The target is a nucleotidyltransferase domain-containing protein from Bacteroidales.

Target sequence: MKYGLSDIELNKLREFYARYEDIEEVILYGSRAKGNHKPFSDVDISLVGANLTRSRLNQIAFAIDDLLLPYQFDLSIFHKLTNMELVDHIRRVGISIFCKDCSQPPA

Starting minibinder: MSLGRRRAIFRLLLSLMAEAARSRDVQAQLTYERFRRVFANRGVTVRSESDLSKVSVDDLVSRNGSEKDMKFLAYLVGKLKRLLIRVARAAQ

The predicted pose of the binder on its target:
């Protein structure tokens, strides 16, 4: 159990992200990344990929909801974020849980 | 959210948890265990499926009052319902 997610659920999510060629990396942030989440905390995810669009984000959001995991996912595209406090938060506490072409396995 | 709707959500959740506890599906079992932890965090112990019939809906309502928590619970209950329908269809 990592970040309040089972190893089975983490693997399902990694297989899910791998379906999308334009997702280069997935960063978990917020309370689950800090280790202080409440039972009802969202799963805060920022997607990294130069070719990601709002239309694709909407497609991913519908598809991840259909996995029927017992969590609410909050998705964003990292390079489109304009709130610098949020960007700084993600840089400080974000954990890579999927990376397509990294030399180091995701956490 | 009205008191009647809160009761309906918990009544449905208990029914779905009983079904999930009996399921062979791994995600259904994991989701059942998540709801057990939610109950335990609110002071309601469910050690096994048989404990579900002993759980008072009115007691659950009194322990879970925030609107935000109830909306989130309703969302999760909806997902559990859809999961169990999918599992049942796949078993045919």

Nothing here was measured in a lab: every structure and every effect on binding is a computed prediction.

## Mutant 1: F72→W

Problem: F72, in the binder's fifth helix, rests against the target's F40 and Q72. Does F72→W reduce the binder's predicted affinity?

Solution: No, it leaves it about as it is. Tryptophan keeps the contact with target F40 but loses the one with Q72, so a larger ring seems to buy nothing. The starting design remains the current lead.

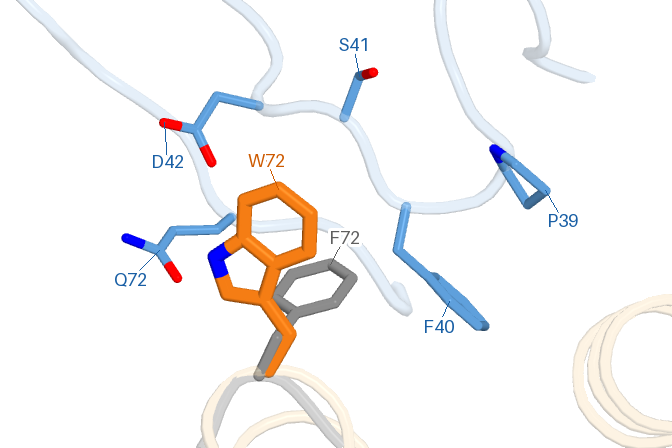
F72→W near target F40, D42 and Q72, with the old side chain in gray, the new one in orange and target residues in blue. Each close-up shows one of several predicted models, with close polar atoms joined by dashes; only those that persist from model to model count as bonds in the text.

## Mutant 2: L76→R

Problem: One turn along helix 5, L76 sits against the target's P70 and Y71. What does L76→R do to binding?

Solution: It is predicted to impair it severely, and no reliable bound structure emerges. A long, charged side chain probably suits these two rings much less than a hydrophobic leucine does.

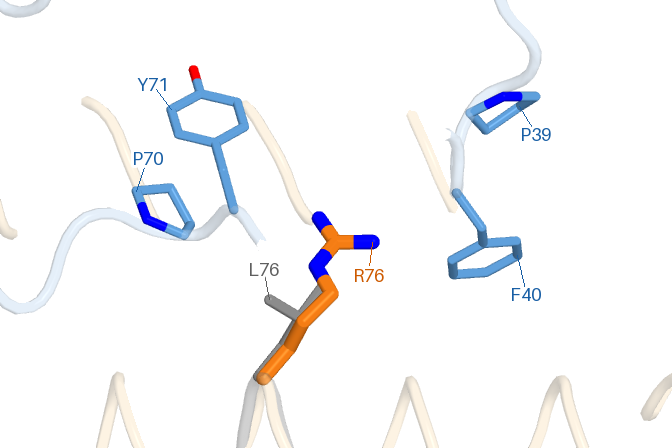
L76→R laid onto the earlier design's pose, with target P39, F40, P70 and Y71.

## Mutant 3: Q27→E

Problem: Q27, in helix 2, hydrogen bonds to the target's E9 and K12 and touches its L69. Is Q27→E a worse binder than the current lead?

Solution: Yes, it is predicted to bind far worse, and its placement becomes uncertain. Glutamate has nearly the shape of glutamine, but it gives up the amide's hydrogen bond donor and brings a negative charge that likely repels target E9.

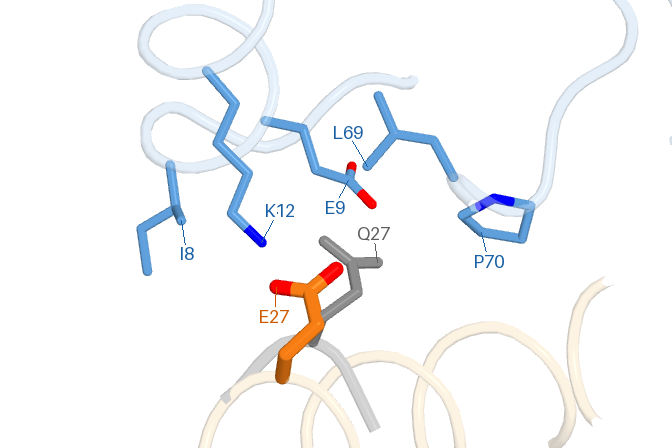
Q27→E overlaid on the earlier pose, beside target E9, K12 and L69.

## Mutant 4: R86→Y

Problem: R86, in helix 5, forms a salt bridge with target D66, hydrogen bonds to that residue's backbone and leans on target L68. Would R86→Y be worth keeping?

Solution: No, predicted binding declines steeply, leaving no trustworthy complex to inspect. Tyrosine can pack and donate a hydrogen bond, but it lacks the positive charge that D66 appears to call for.

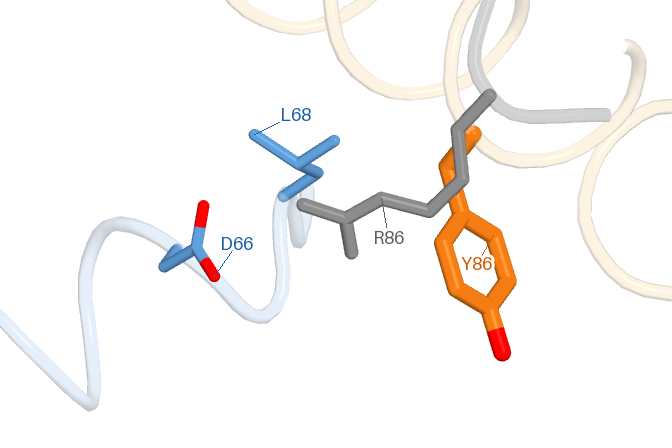
R86→Y placed on the earlier pose, with target D66 and L68.

## Mutant 5: R86→F

Problem: Phenylalanine offers a purely hydrophobic ring where R86 meets the target's D66 and L68. Does R86→F weaken or strengthen the binder's grip?

Solution: It greatly weakens the modelled grip, and the binder has no well-defined position. Any packing the ring might offer L68 probably cannot repay the loss of both the salt bridge and the backbone hydrogen bond.

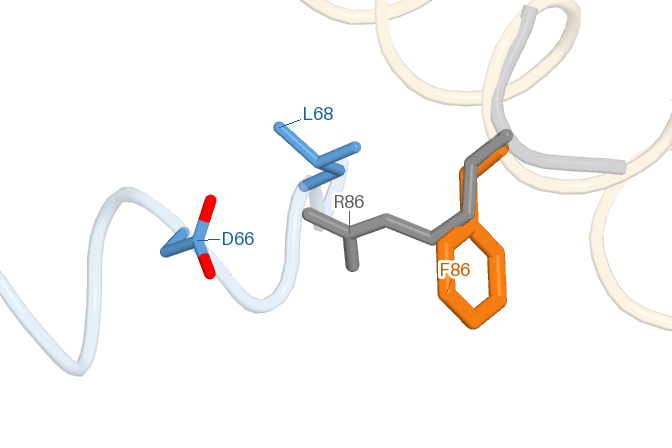
R86→F superimposed on the earlier pose, beside target D66 and L68.

## Mutant 6: K79→F

Problem: K79, in helix 5, makes a salt bridge with target D65, lies against target L68 and hydrogen bonds to the target backbone at L69 and Y71. Does K79→F reduce affinity?

Solution: Yes, computed affinity drops sharply, with no dependable binding mode. Lysine's charged tip can serve an acid and backbone carbonyls at once, and the likely trouble is that phenylalanine can serve neither.

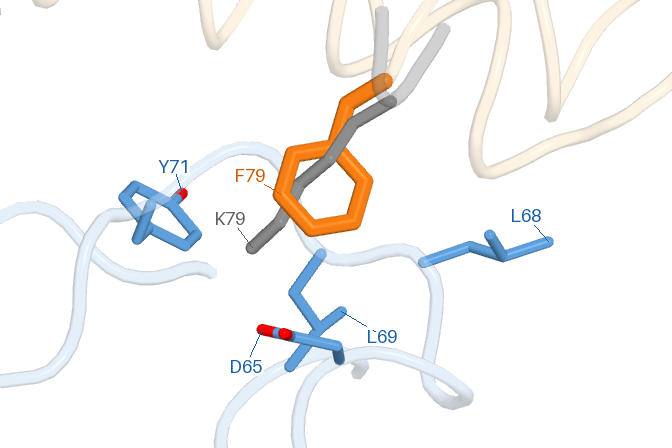
K79→F among target D65, L68, L69 and Y71.

## Mutant 7: K79→M

Problem: Methionine is closer in shape to K79, the lysine that reaches target D65 and the neighboring loop. How does K79→M affect binding?

Solution: It badly impairs predicted binding, and the model cannot place the binder with confidence. Methionine keeps a long, flexible chain but lacks the amino group, which suggests that shape alone is not enough here.

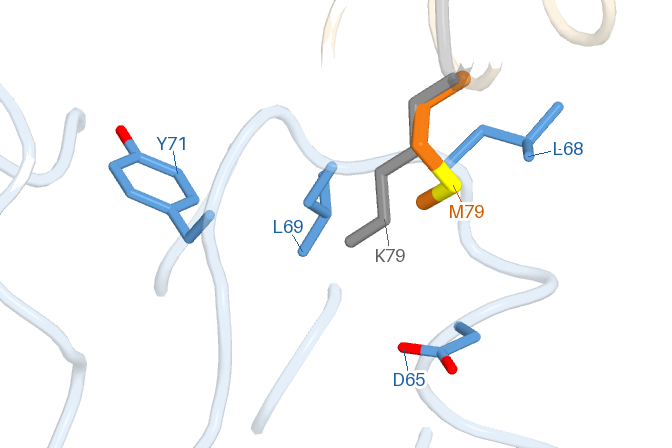
K79→M with target D65, L68, L69 and Y71.

## Mutant 8: R82→D

Problem: R82, in helix 5, pairs its charge with target D65 and rests on target L68. Does R82→D leave the binder worse than the current lead?

Solution: Yes, it is expected to bind much worse, and no convincing complex forms. Aspartate likely turns attraction to D65 into repulsion, while offering less chain to lay against L68.

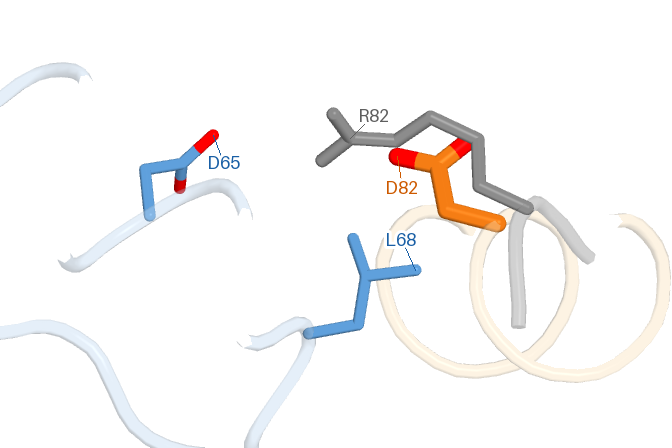
R82→D laid onto the earlier pose, near target D65 and L68.

## Mutant 9: R82→W

Problem: Tryptophan puts a large, neutral side chain where R82 meets the target's D65 and L68. Is R82→W worth adopting?

Solution: No, modelled binding falls a long way, and the new contacts cannot be read reliably. With neutral and acidic replacements both faring poorly, the simplest inference is that the positive charge itself matters.

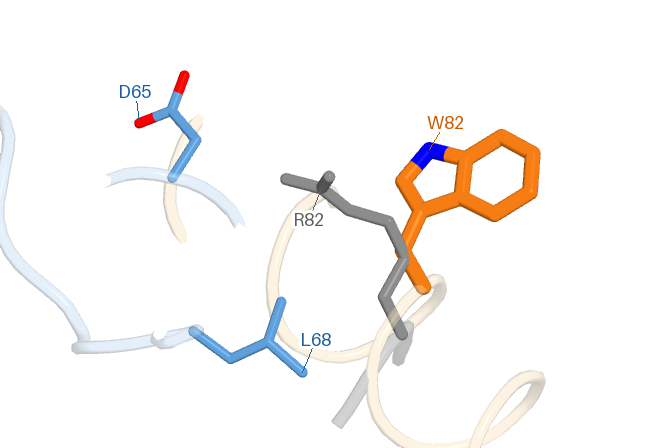
R82→W beside target D65 and L68.

## Mutant 10: K79→L

Problem: Alongside its polar bonds to target D65 and the loop backbone, K79 touches target L68, a natural partner for another leucine. Does K79→L loosen or tighten the grip?

Solution: It loosens the predicted grip considerably, leaving the docking uncertain. As with methionine, hydrophobic contact seems a poor substitute for the bonds made by lysine's tip.

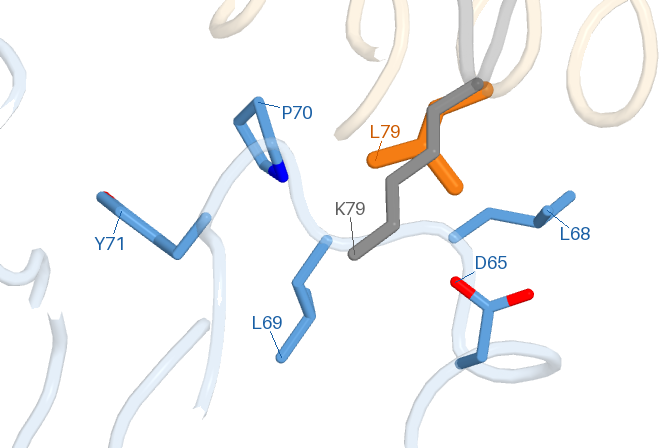
K79→L with target D65 and the loop from L68 to Y71.

## Mutant 11: K79→Y

Problem: Tyrosine brings a hydroxyl to the site where K79 bonds with target D65 and the backbone of target L69 and Y71. Does K79→Y lower affinity?

Solution: Yes, predicted affinity is far lower, without a credible bound arrangement. A neutral hydroxyl on a rigid ring probably cannot stand in for a flexible, charged group that donates in several directions.

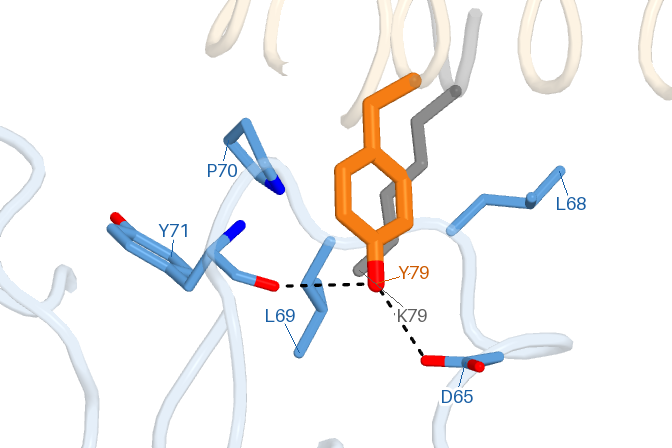
K79→Y near target D65, L68, L69, P70 and Y71.

## Mutant 12: T31→V

Problem: T31, in helix 2, sits against target P70. What does T31→V, which swaps a hydroxyl for a methyl, mean for binding?

Solution: It impairs predicted binding, and the binder's position is no longer well defined. Threonine's contact with P70 does not explain this, since valine is similar in size and might be expected to pack as well.

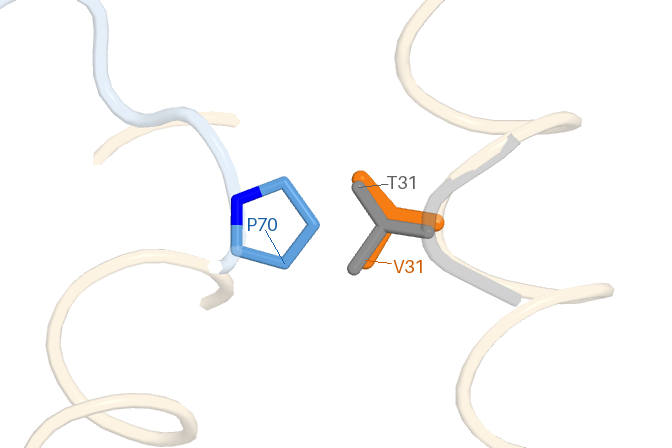
T31→V next to target P70.

## Mutant 13: L30→Q

Problem: L30, also in helix 2, covers the target's S6 and I8. Is the binder worse with L30→Q than the current lead?

Solution: Yes, its computed binding is far worse, with no placement to rely on. A polar amide is probably a poor partner for the hydrophobic I8. The starting design is still the current lead.

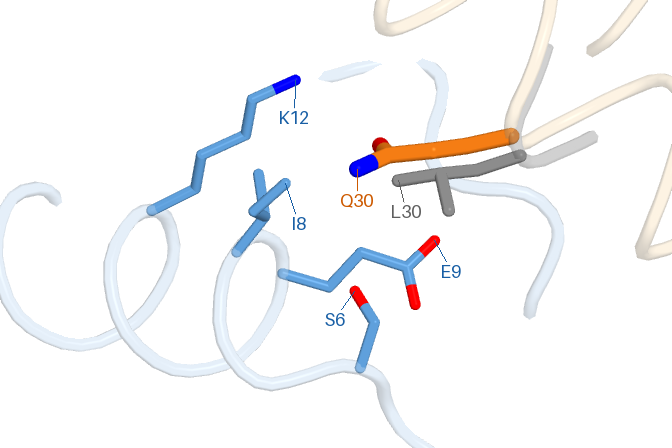
L30→Q overlaid on the earlier pose, with target S6, I8, E9 and K12.

## Mutant 14: N41→D

Problem: N41, farther along helix 2, only grazes target P39. Would N41→D be worth keeping?

Solution: Yes, predicted binding improves greatly, and this mutant becomes the current lead. D41 still just brushes P39, so its own contact does not explain the gain. Elsewhere, binder K79 now presses against target D65, and binder R82 adds a salt bridge to target D66. Longer-range attraction between the new acid and target K38 may help, though no salt bridge appears between them.

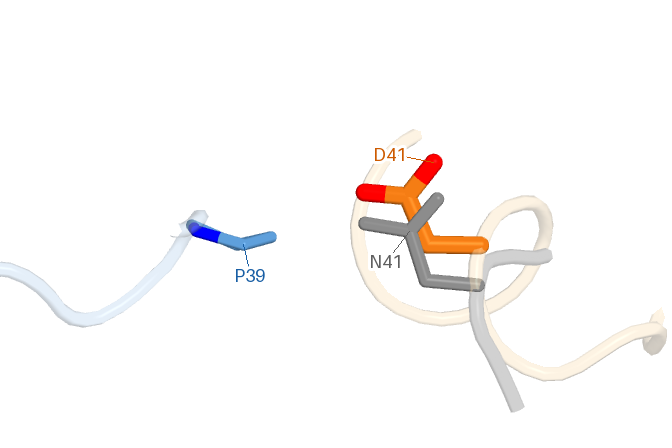
N41→D beside target P39.

## Mutant 15: L83→I

Problem: In the current lead, which now carries D41, L83 of helix 5 nestles against target L68. Does L83→I weaken or strengthen the hold on the target?

Solution: It is predicted to weaken it drastically, and the complex becomes uncertain. The two residues are isomers, so shape is the likely cause: isoleucine branches closer to the backbone, which may spoil the fit against L68 or within the helix.

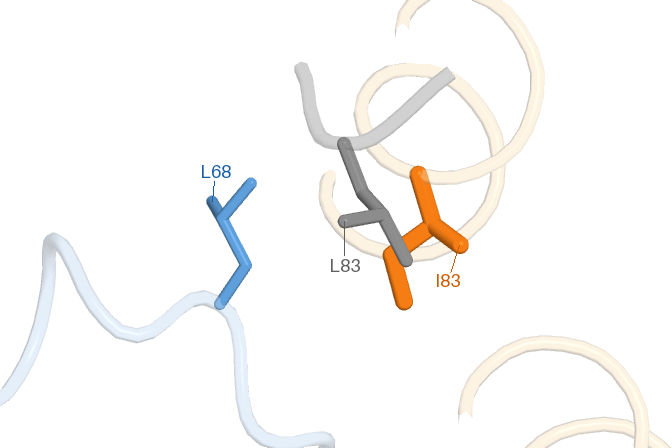
L83→I next to target L68.

## Mutant 16: R86→M

Problem: R86 holds target D66 by both side chain and backbone, and touches target L68. Does R86→M, which keeps a flexible chain, reduce affinity?

Solution: Yes, expected affinity falls far below that of the current lead, and no clear binding mode remains. Methionine, tyrosine and phenylalanine all lack arginine's charged head, pointing to its bonds with D66 as the shared loss.

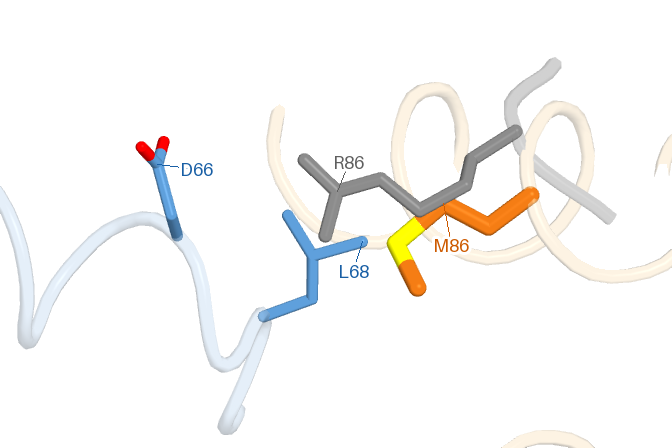
R86→M with target D66 and L68.

## Mutant 17: F72→K

Problem: The binder's F72 lies against the target's F40 and Q72. What does exchanging that ring for a positive charge, F72→K, do to binding?

Solution: It improves predicted binding by a wide margin, and K72 joins D41 in the current lead. The lysine forms a salt bridge with target D42 and a hydrogen bond to the backbone of target F40, while binder D41 settles against target P39. Lysine apparently uses polar partners that neither phenylalanine nor tryptophan engages.

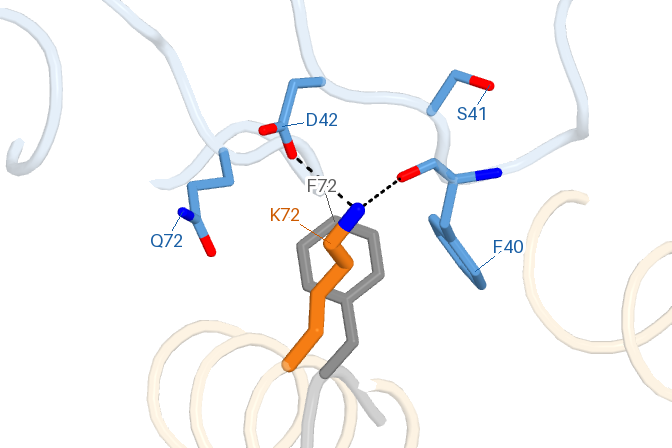
F72→K among target F40, S41, D42 and Q72.

## Mutant 18: R34→H

Problem: In the current lead, R34 of helix 2 makes a salt bridge with target E9, contacts target F40 and Y71, and hydrogen bonds to that tyrosine. Does R34→H make a worse binder?

Solution: No, it is predicted to bind better, and H34 is carried forward with D41 and K72. Histidine gives up the salt bridge, hydrogen bonds to the backbone of target P70 and tucks against P70 and Y71. The binder's V38, D41 and D69 also gain contacts with the target's P39, K38 and F40, respectively. The shorter side chain may let the binder sit closer to that loop.

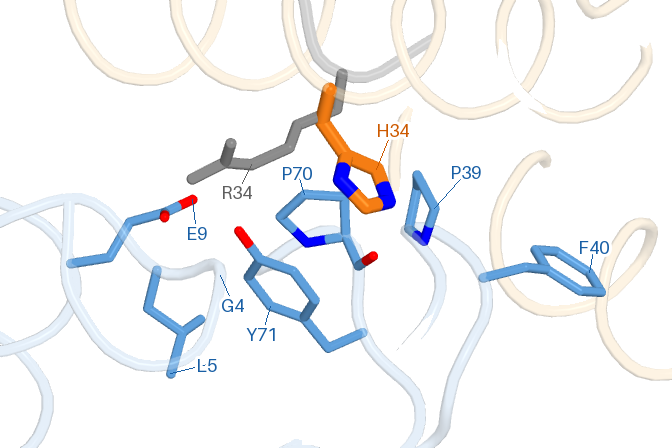
R34→H with target E9, P39, F40, P70 and Y71.

## Mutant 19: D69→P

Problem: The binder's D69, early in helix 5, now rests on target F40. Does D69→P earn a place in the design?

Solution: Not especially, since predicted binding barely changes, and the current lead keeps D69. Proline only skims F40. Meanwhile, binder Q27 trades its hydrogen bonds to the target backbone at L67 and L68 for one to target E9, and gains packing against target E9 and L69. These shifts may roughly cancel.

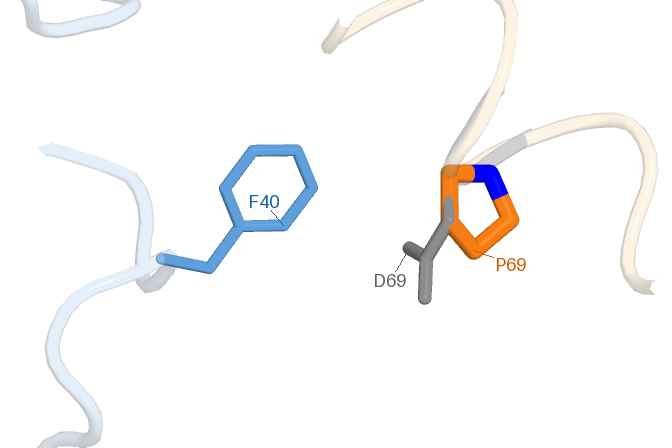
D69→P beside target F40.

## What this target wants

The best design in the series is N41→D + F72→K + R34→H. It has a confidently modelled interface and is predicted to bind far better than the start.

Final sequence: MSLGRRRAIFRLLLSLMAEAARSRDVQAQLTYEHFRRVFADRGVTVRSESDLSKVSVDDLVSRNGSEKDMKKLAYLVGKLKRLLIRVARAAQ

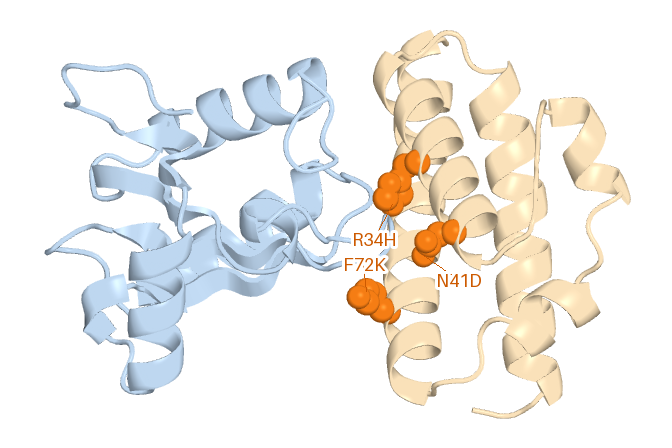
The whole final complex, with the target in pale blue, the binder in pale orange and the side chains that differ from the start as orange spheres.

Along helix 5, the predictions favor long, positive side chains facing the target's acids: K72 for D42, K79 beside D65, R82 for D65 and D66, and R86 for D66. K72, K79 and R86 also hydrogen bond to the target backbone. In the final model K79 keeps those bonds without its salt bridge, so they may matter as much as the charge pairing. Between these charges, leucine is favored at binder position 76, against target F40, P70 and Y71, and at position 83, against target L68.

On helix 2, the predictions favor a neutral amide at 27, a hydrophobic leucine at 30 over target I8, threonine at 31, a compact histidine at 34 against target P70 and Y71, and aspartate at 41 near target K38 and P39.

They argue against removing the positive charge at binder positions 79, 82 or 86, putting an acid at 27, or bringing polar or charged groups into 30 or 76. Binder position 69 tolerates proline, but a close resemblance between side chains is no guarantee of safety: even T31→V and L83→I cost predicted binding.